# Designing a nanobody against the chaperone NapD

NapD, here from Gammaproteobacteria, is a chaperone that helps periplasmic nitrate reductase mature. The site considered is a mostly helical surface bordered by loops.

Target sequence (possibly one domain of the protein): MPDCIQIASLLVHARPELLGAVKANLARLPHLELHQESPLGKLVVVLEAEQEEQILATLEAIHSLPGVLNAVLVYHETVEQPDAPQKPAADAPVGLAAGGTR

Starting nanobody, 125 residues: QVQLVETGGGLVQAGGSLRLSCAASGRTSSTVIIAWFRQAPGTEREFVALIFRTGTALYADSVKGRFVISRDNDKNMAYLQMNSLKSEDTAIYYCGALSLGSVLYWNRPEYYDYWGQGTQVTVSS

All structures and binding outcomes here are computational estimates, and none has been measured. Residues are numbered sequentially along each chain, not by an antibody scheme. Replacements are always in the binder, and each variant is made from and compared with the working design, the best so far.

At the start, the binder uses its CDR2 and CDR3 loops. In CDR2, F52 rests on target A57 and E60, R53 meets target S64, and T54 and T56 hydrogen-bond to target E60. In CDR3, L100 lies against target N25, R28, L29 and L65, V103 covers target A57 and A61, and L104 touches target P30 and Q54.

## CDR2 and CDR3 across the helical face

Q: How does F52L+L58S+L104Y compare with the starting design?

A: It scores far below the start, which remains the working design. The replaced residues contact target A57 and E60 (binder F52), A98 (binder L58), and P30 and Q54 (binder L104). The model cannot place the variant reliably, so the loss cannot be traced to any one replacement.

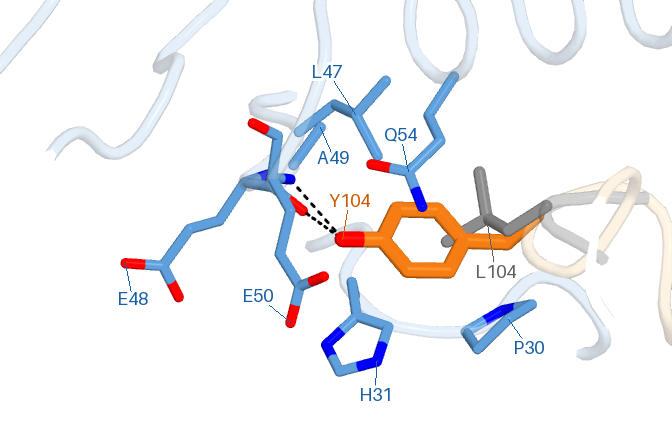
L104Y near target P30, H31 and Q54, with the old side chain gray, the new one orange and target residues blue. The close-ups each come from a single predicted structure, whose polar contacts are dashed; some don't hold up in repeat predictions, and the text doesn't count them.

Q: What does S29D+L100Y+G101A do?

A: Predicted binding is greatly improved, and this becomes the working design. Binder Y100 keeps the leucine's contacts, adds target A61 and hydrogen-bonds to the backbone of target N25. The nanobody shifts, bringing its L58 onto target L56 and its W106 onto target E53. Binder D29 makes no lasting contact and A101 only grazes the target. The tyrosine, with a broad ring and a polar tip, is thus the likeliest contributor, though this variant does not isolate it.

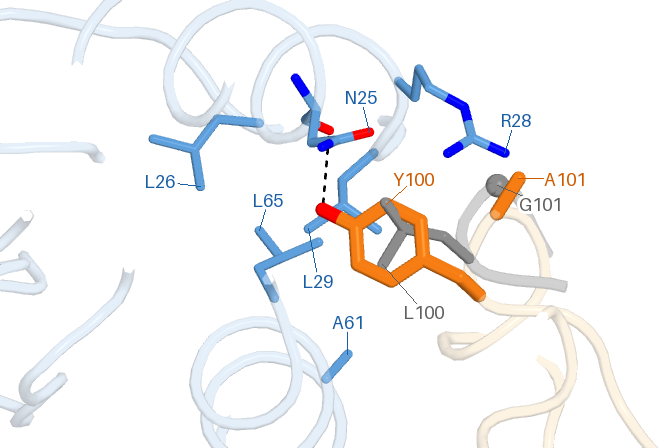
L100Y and G101A with target N25, R28, L29, A61 and L65.

Q: What follows from T31I+T54S+V103A?

A: The variant underperforms badly in silico and is set aside. Binder T31 has no stable contact, whereas T54 bonds to target E60 and V103 covers target A57 and A61. Trimming these side chains may loosen the fit against the helix, but there is no dependable model of the new complex to check.

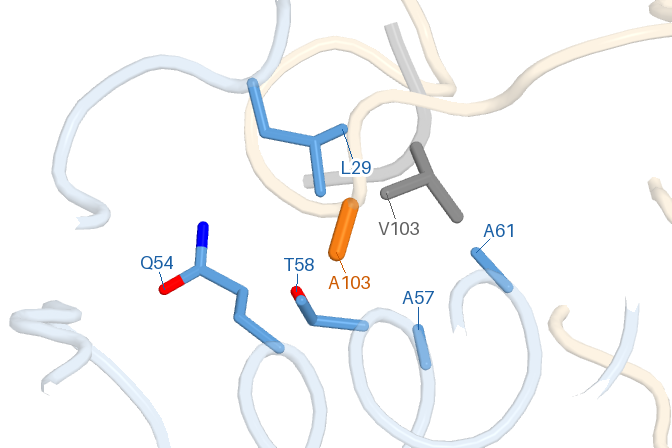
V103A with target A57, T58 and A61.

Q: How does Y100H fare alone?

A: Predicted binding is sharply reduced, so tyrosine stays. Binder Y100 spans target N25, R28, L29, A61 and L65, while the histidine variant finds no convincing position. A smaller, more polar ring probably suits the target's leucines less well.

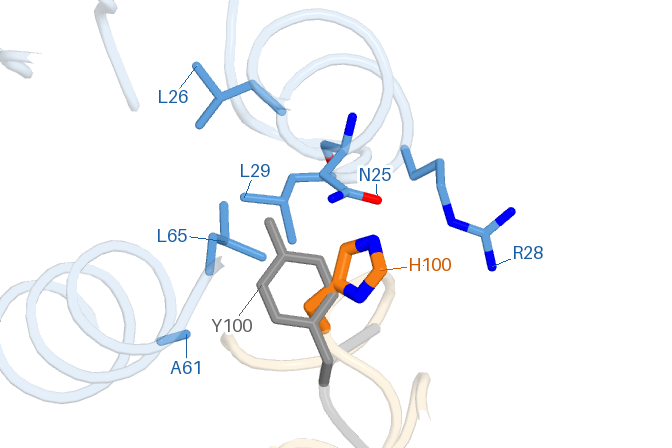
Y100H with target N25, L29, A61 and L65.

Q: What about F52L+Y100H+Y105M?

A: By the model, it is much less likely to bind and is not kept. Besides changing position 100, it removes the ring resting on target A57 and E60 and replaces binder Y105, which skims target P30 and H31. Its placement is uncertain, and Y100H alone could account for the loss.

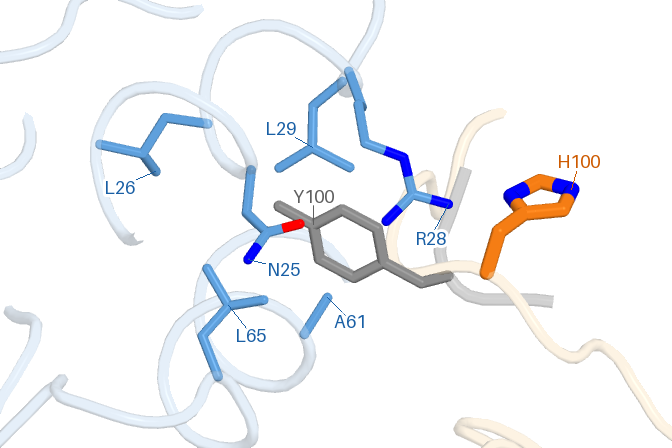
Y100H near target N25, L29 and L65, with the variant laid onto the earlier design's pose.

Q: Where does T54N+Y100W+L104I stand?

A: It scores far below the working design and is dropped. Binder W100 keeps the bond to the backbone of target N25 and adds target I62. Binder I104 retains its backbone bond to target Q54 but trades target P30 for H31 and A49. In the shifted complex, binder N54 touches target S64 and lacks the threonine's bond to target E60. That missing bond is a plausible cause, though not an isolated one.

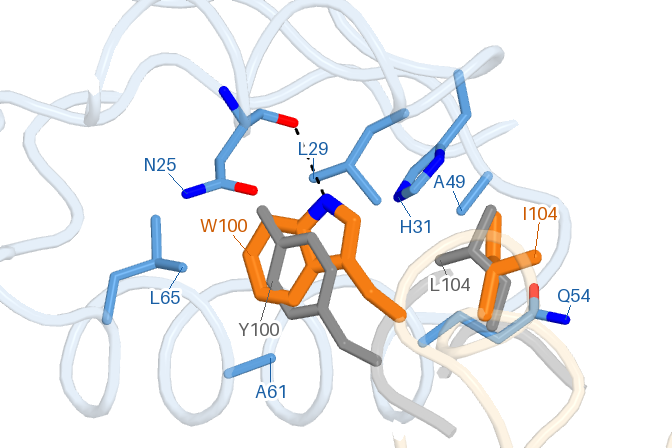
Y100W and L104I with target N25, L29, H31, A49 and Q54.

Q: What is the effect of R53L+Y100I+L104A?

A: Predicted binding is reduced, and the working design stands. Binder L53 settles against target S64, but I100 loses target N25, having no side-chain group that can hydrogen-bond. Binder A104 still touches target Q54, yet gives up the backbone bond there and the contact with target P30. These CDR3 losses may outweigh the new packing.

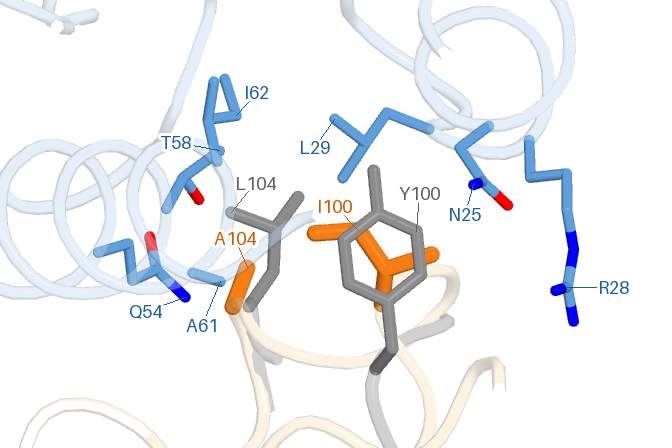
Y100I and L104A with target N25, L29, Q54 and I62.

Q: How does V32W+Y100W+N107T compare?

A: It underperforms by a wide margin in silico and is discarded. Beforehand, binder V32 only brushes target S64, as binder N107 does target Q51. The added tryptophans may crowd the interface, but without a reliable complex this is conjecture.

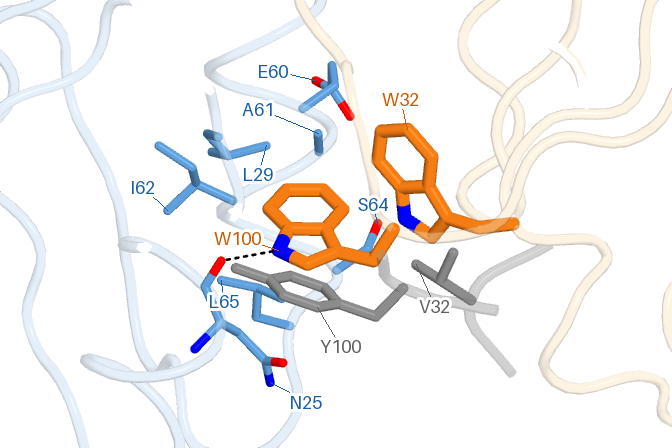
Y100W and V32W with target L29, A61, S64 and L65.

## Around target A57 and E60

Q: What does F52W do in this working design?

A: Predicted binding is greatly reduced, and the replacement is not adopted. Binder F52 lies against target A57 and E60, and the variant has no trustworthy placement. The larger ring may lack room among its present neighbours.

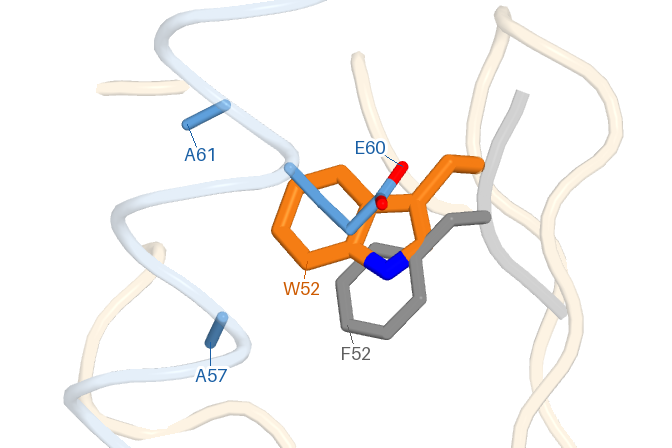
F52W with target A57, E60 and A61.

Q: And F52Y?

A: This also scores far below the working design and is set aside. Tyrosine adds only a hydroxyl to the ring facing target A57 and E60, yet the model no longer settles on a complex. Perhaps that hydroxyl lacks space or a hydrogen-bonding partner.

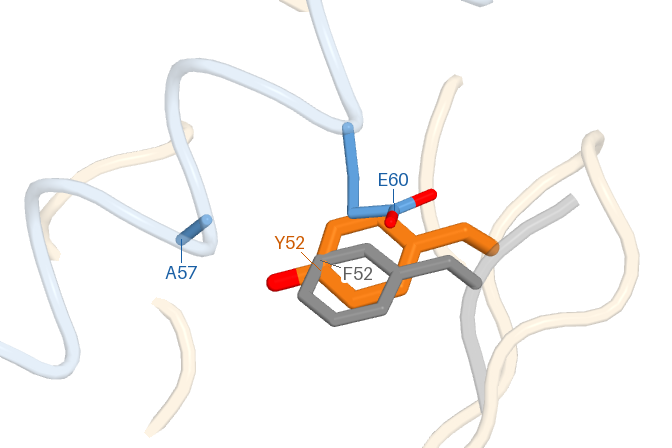
F52Y with target A57 and E60.

Q: What happens with T56N+Y100L+A101G?

A: The variant is less likely to bind, by the model, and is not carried forward. Binder N56 preserves the bond to target E60. Restoring the original CDR3 residues removes the bond from position 100 to the backbone of target N25, and in the shifted complex neither binder L100 nor V103 covers target A61. This supports the inference that Y100, perhaps with A101, drives the earlier gain.

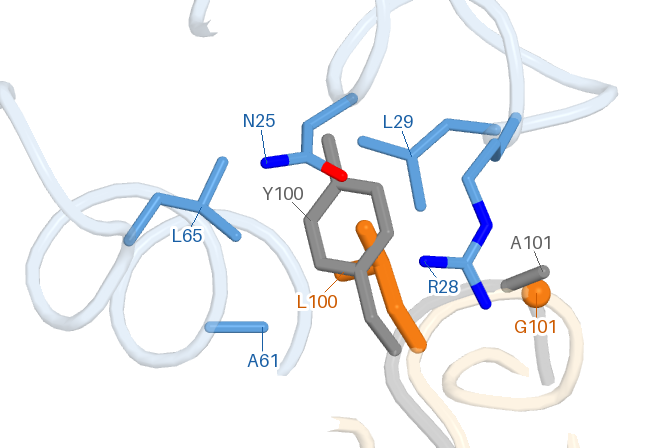
Y100L and A101G near target N25, L29 and A61, with the old binder laid onto the new pose.

## Along the helix from target E53 to S64

Q: How does W106Y fare?

A: It outperforms the working design in silico and takes its place. Binder W106 leans on target E53, whereas Y106 lies on target A57. Elsewhere, binder S30 bonds to the backbone of target S64, binder T56 reaches target L56, and binder A101 closes on target R28. The smaller ring may let the whole nanobody seat better.

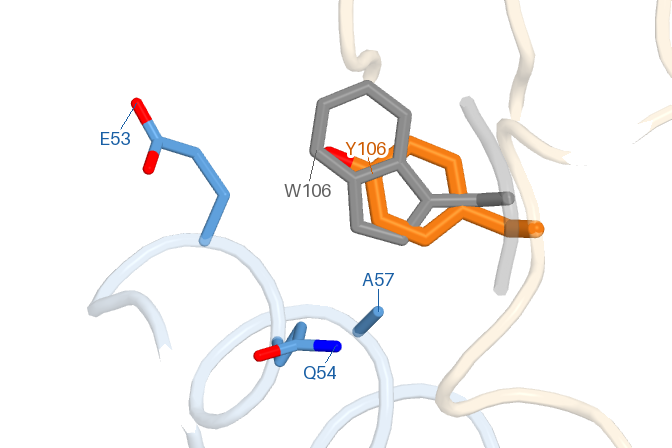
W106Y with target E53, Q54 and A57.

Q: What comes of L58M+L104T+Y106L?

A: Predicted binding is heavily reduced, so none of these is kept. In the working design, binder L58 contacts target L56 and A57, binder L104 fits against target P30, H31 and Q54, and binder Y106 covers target A57. The variant cannot be positioned with confidence. A short polar residue at 104 and the loss of the ring at 106 could each cost packing.

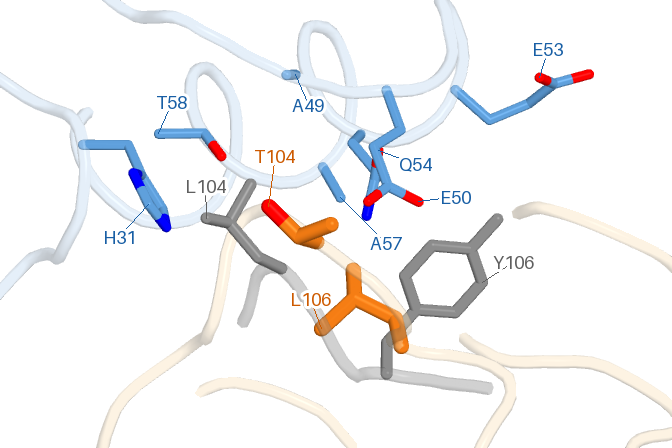
L104T and Y106L near target H31, Q54 and A57, with the variant laid onto the earlier design's pose.

Q: Where does T54S+Y100R+L104W stand?

A: It scores far below the working design and is dropped. Binder S54 keeps the bond to target E60, and binder W104 extends onto target L47, E48 and A49. Binder R100 bonds to target S64 but leaves target N25, R28 and L29. The arginine is a reasonable suspect, since it puts a charge near hydrophobic residues. New contacts do not by themselves make a better prediction.

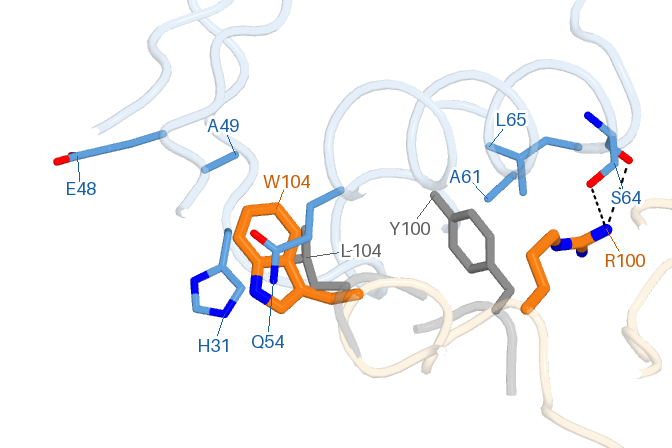
L104W and Y100R with target H31, A49, Q54, S64 and L65.

Q: What does I33A+F52W+Y106F do?

A: Predicted binding is improved, and all three replacements enter the working design. Binder W52 rests on target A57 and E60, binder F106 touches target E53 as well as A57, and binder A33 has no lasting contact. The nanobody shifts so that its V32 meets target A61 and its Y100 bonds to target S64 instead of N25, while its S30 loses the bond to the target backbone. Since F52W alone scores poorly earlier, shrinking binder I33 may make room for the tryptophan. Position 106 also differs, however, so the credit cannot be divided.

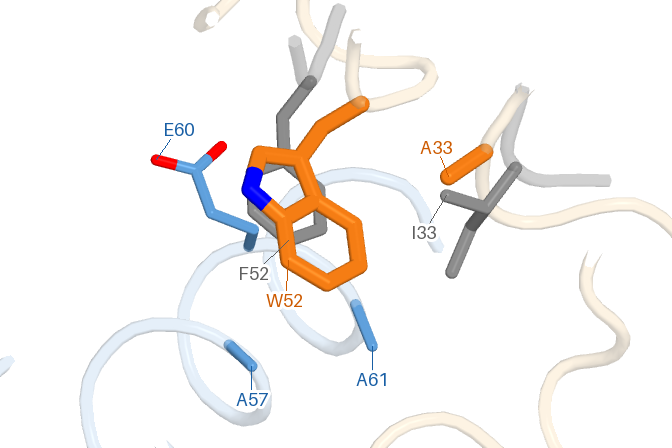
F52W and I33A with target A57, E60 and A61.

## CDR3 beside target R28 to H31

Q: How does Y100R fare alone?

A: The model makes it far less likely to bind, so tyrosine is retained. Arginine still touches target L29 and L65, but loses target A61 and the bond to target S64. Its positive charge also sits close to target R28, suggesting repulsion as well as poorer packing.

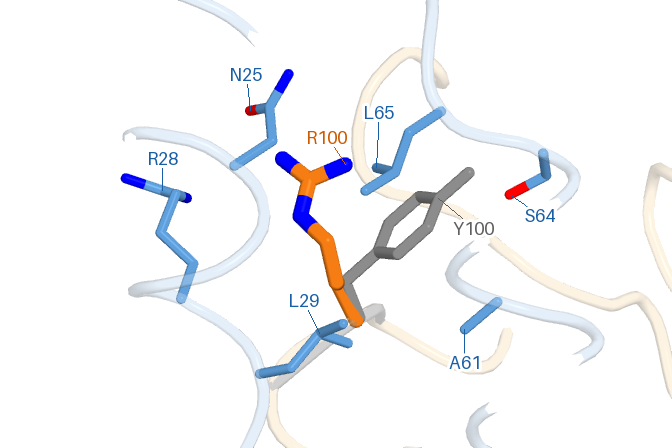
Y100R with target R28, L29, A61, S64 and L65.

Q: What is the effect of Y105F?

A: Predicted binding is essentially unchanged, and the working design keeps Y105. The tyrosine only skims target H31 and Q54, and phenylalanine grazes just Q54, while binder V103 gains target A61. The hydroxyl appears to matter little at this edge.

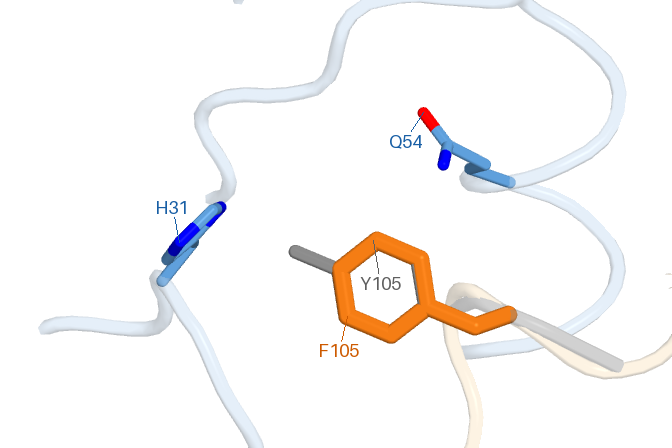
Y105F with target H31 and Q54.

## The whole interface

The best design carries S29D+I33A+F52W+L100Y+G101A+W106F. It scores far above the start in silico, and its interface is predicted with confidence.

Final sequence: QVQLVETGGGLVQAGGSLRLSCAASGRTDSTVAIAWFRQAPGTEREFVALIWRTGTALYADSVKGRFVISRDNDKNMAYLQMNSLKSEDTAIYYCGALSYASVLYFNRPEYYDYWGQGTQVTVSS

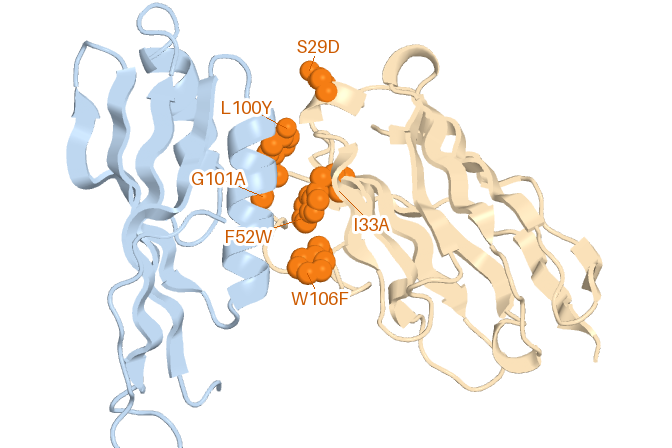
The final complex, with the target pale blue, the binder pale orange and side chains that differ from the start as orange spheres.

In CDR3, the predictions favor tyrosine at binder position 100, with its ring on target L29, A61 and L65 and its hydroxyl available for hydrogen bonding. At 106 they favor a single aromatic ring, tyrosine or phenylalanine, over target A57. The best design also keeps the aliphatic V103 and L104 against the target patch formed by P30, H31, Q54 and A57, although neither is varied alone.

In CDR2, the favored designs offer small hydrogen-bond donors, T54 and T56, to target E60, and an aromatic residue at 52 to target A57 and E60. Phenylalanine serves there, while tryptophan scores well only alongside I33A+Y106F.

The predictions most clearly disfavor histidine at 100, arginine at 100 beside target R28, and enlarging residue 52 with no other change. More tentatively, they argue against shortening binder V103 or L104, or giving up the bond from position 54 to target E60.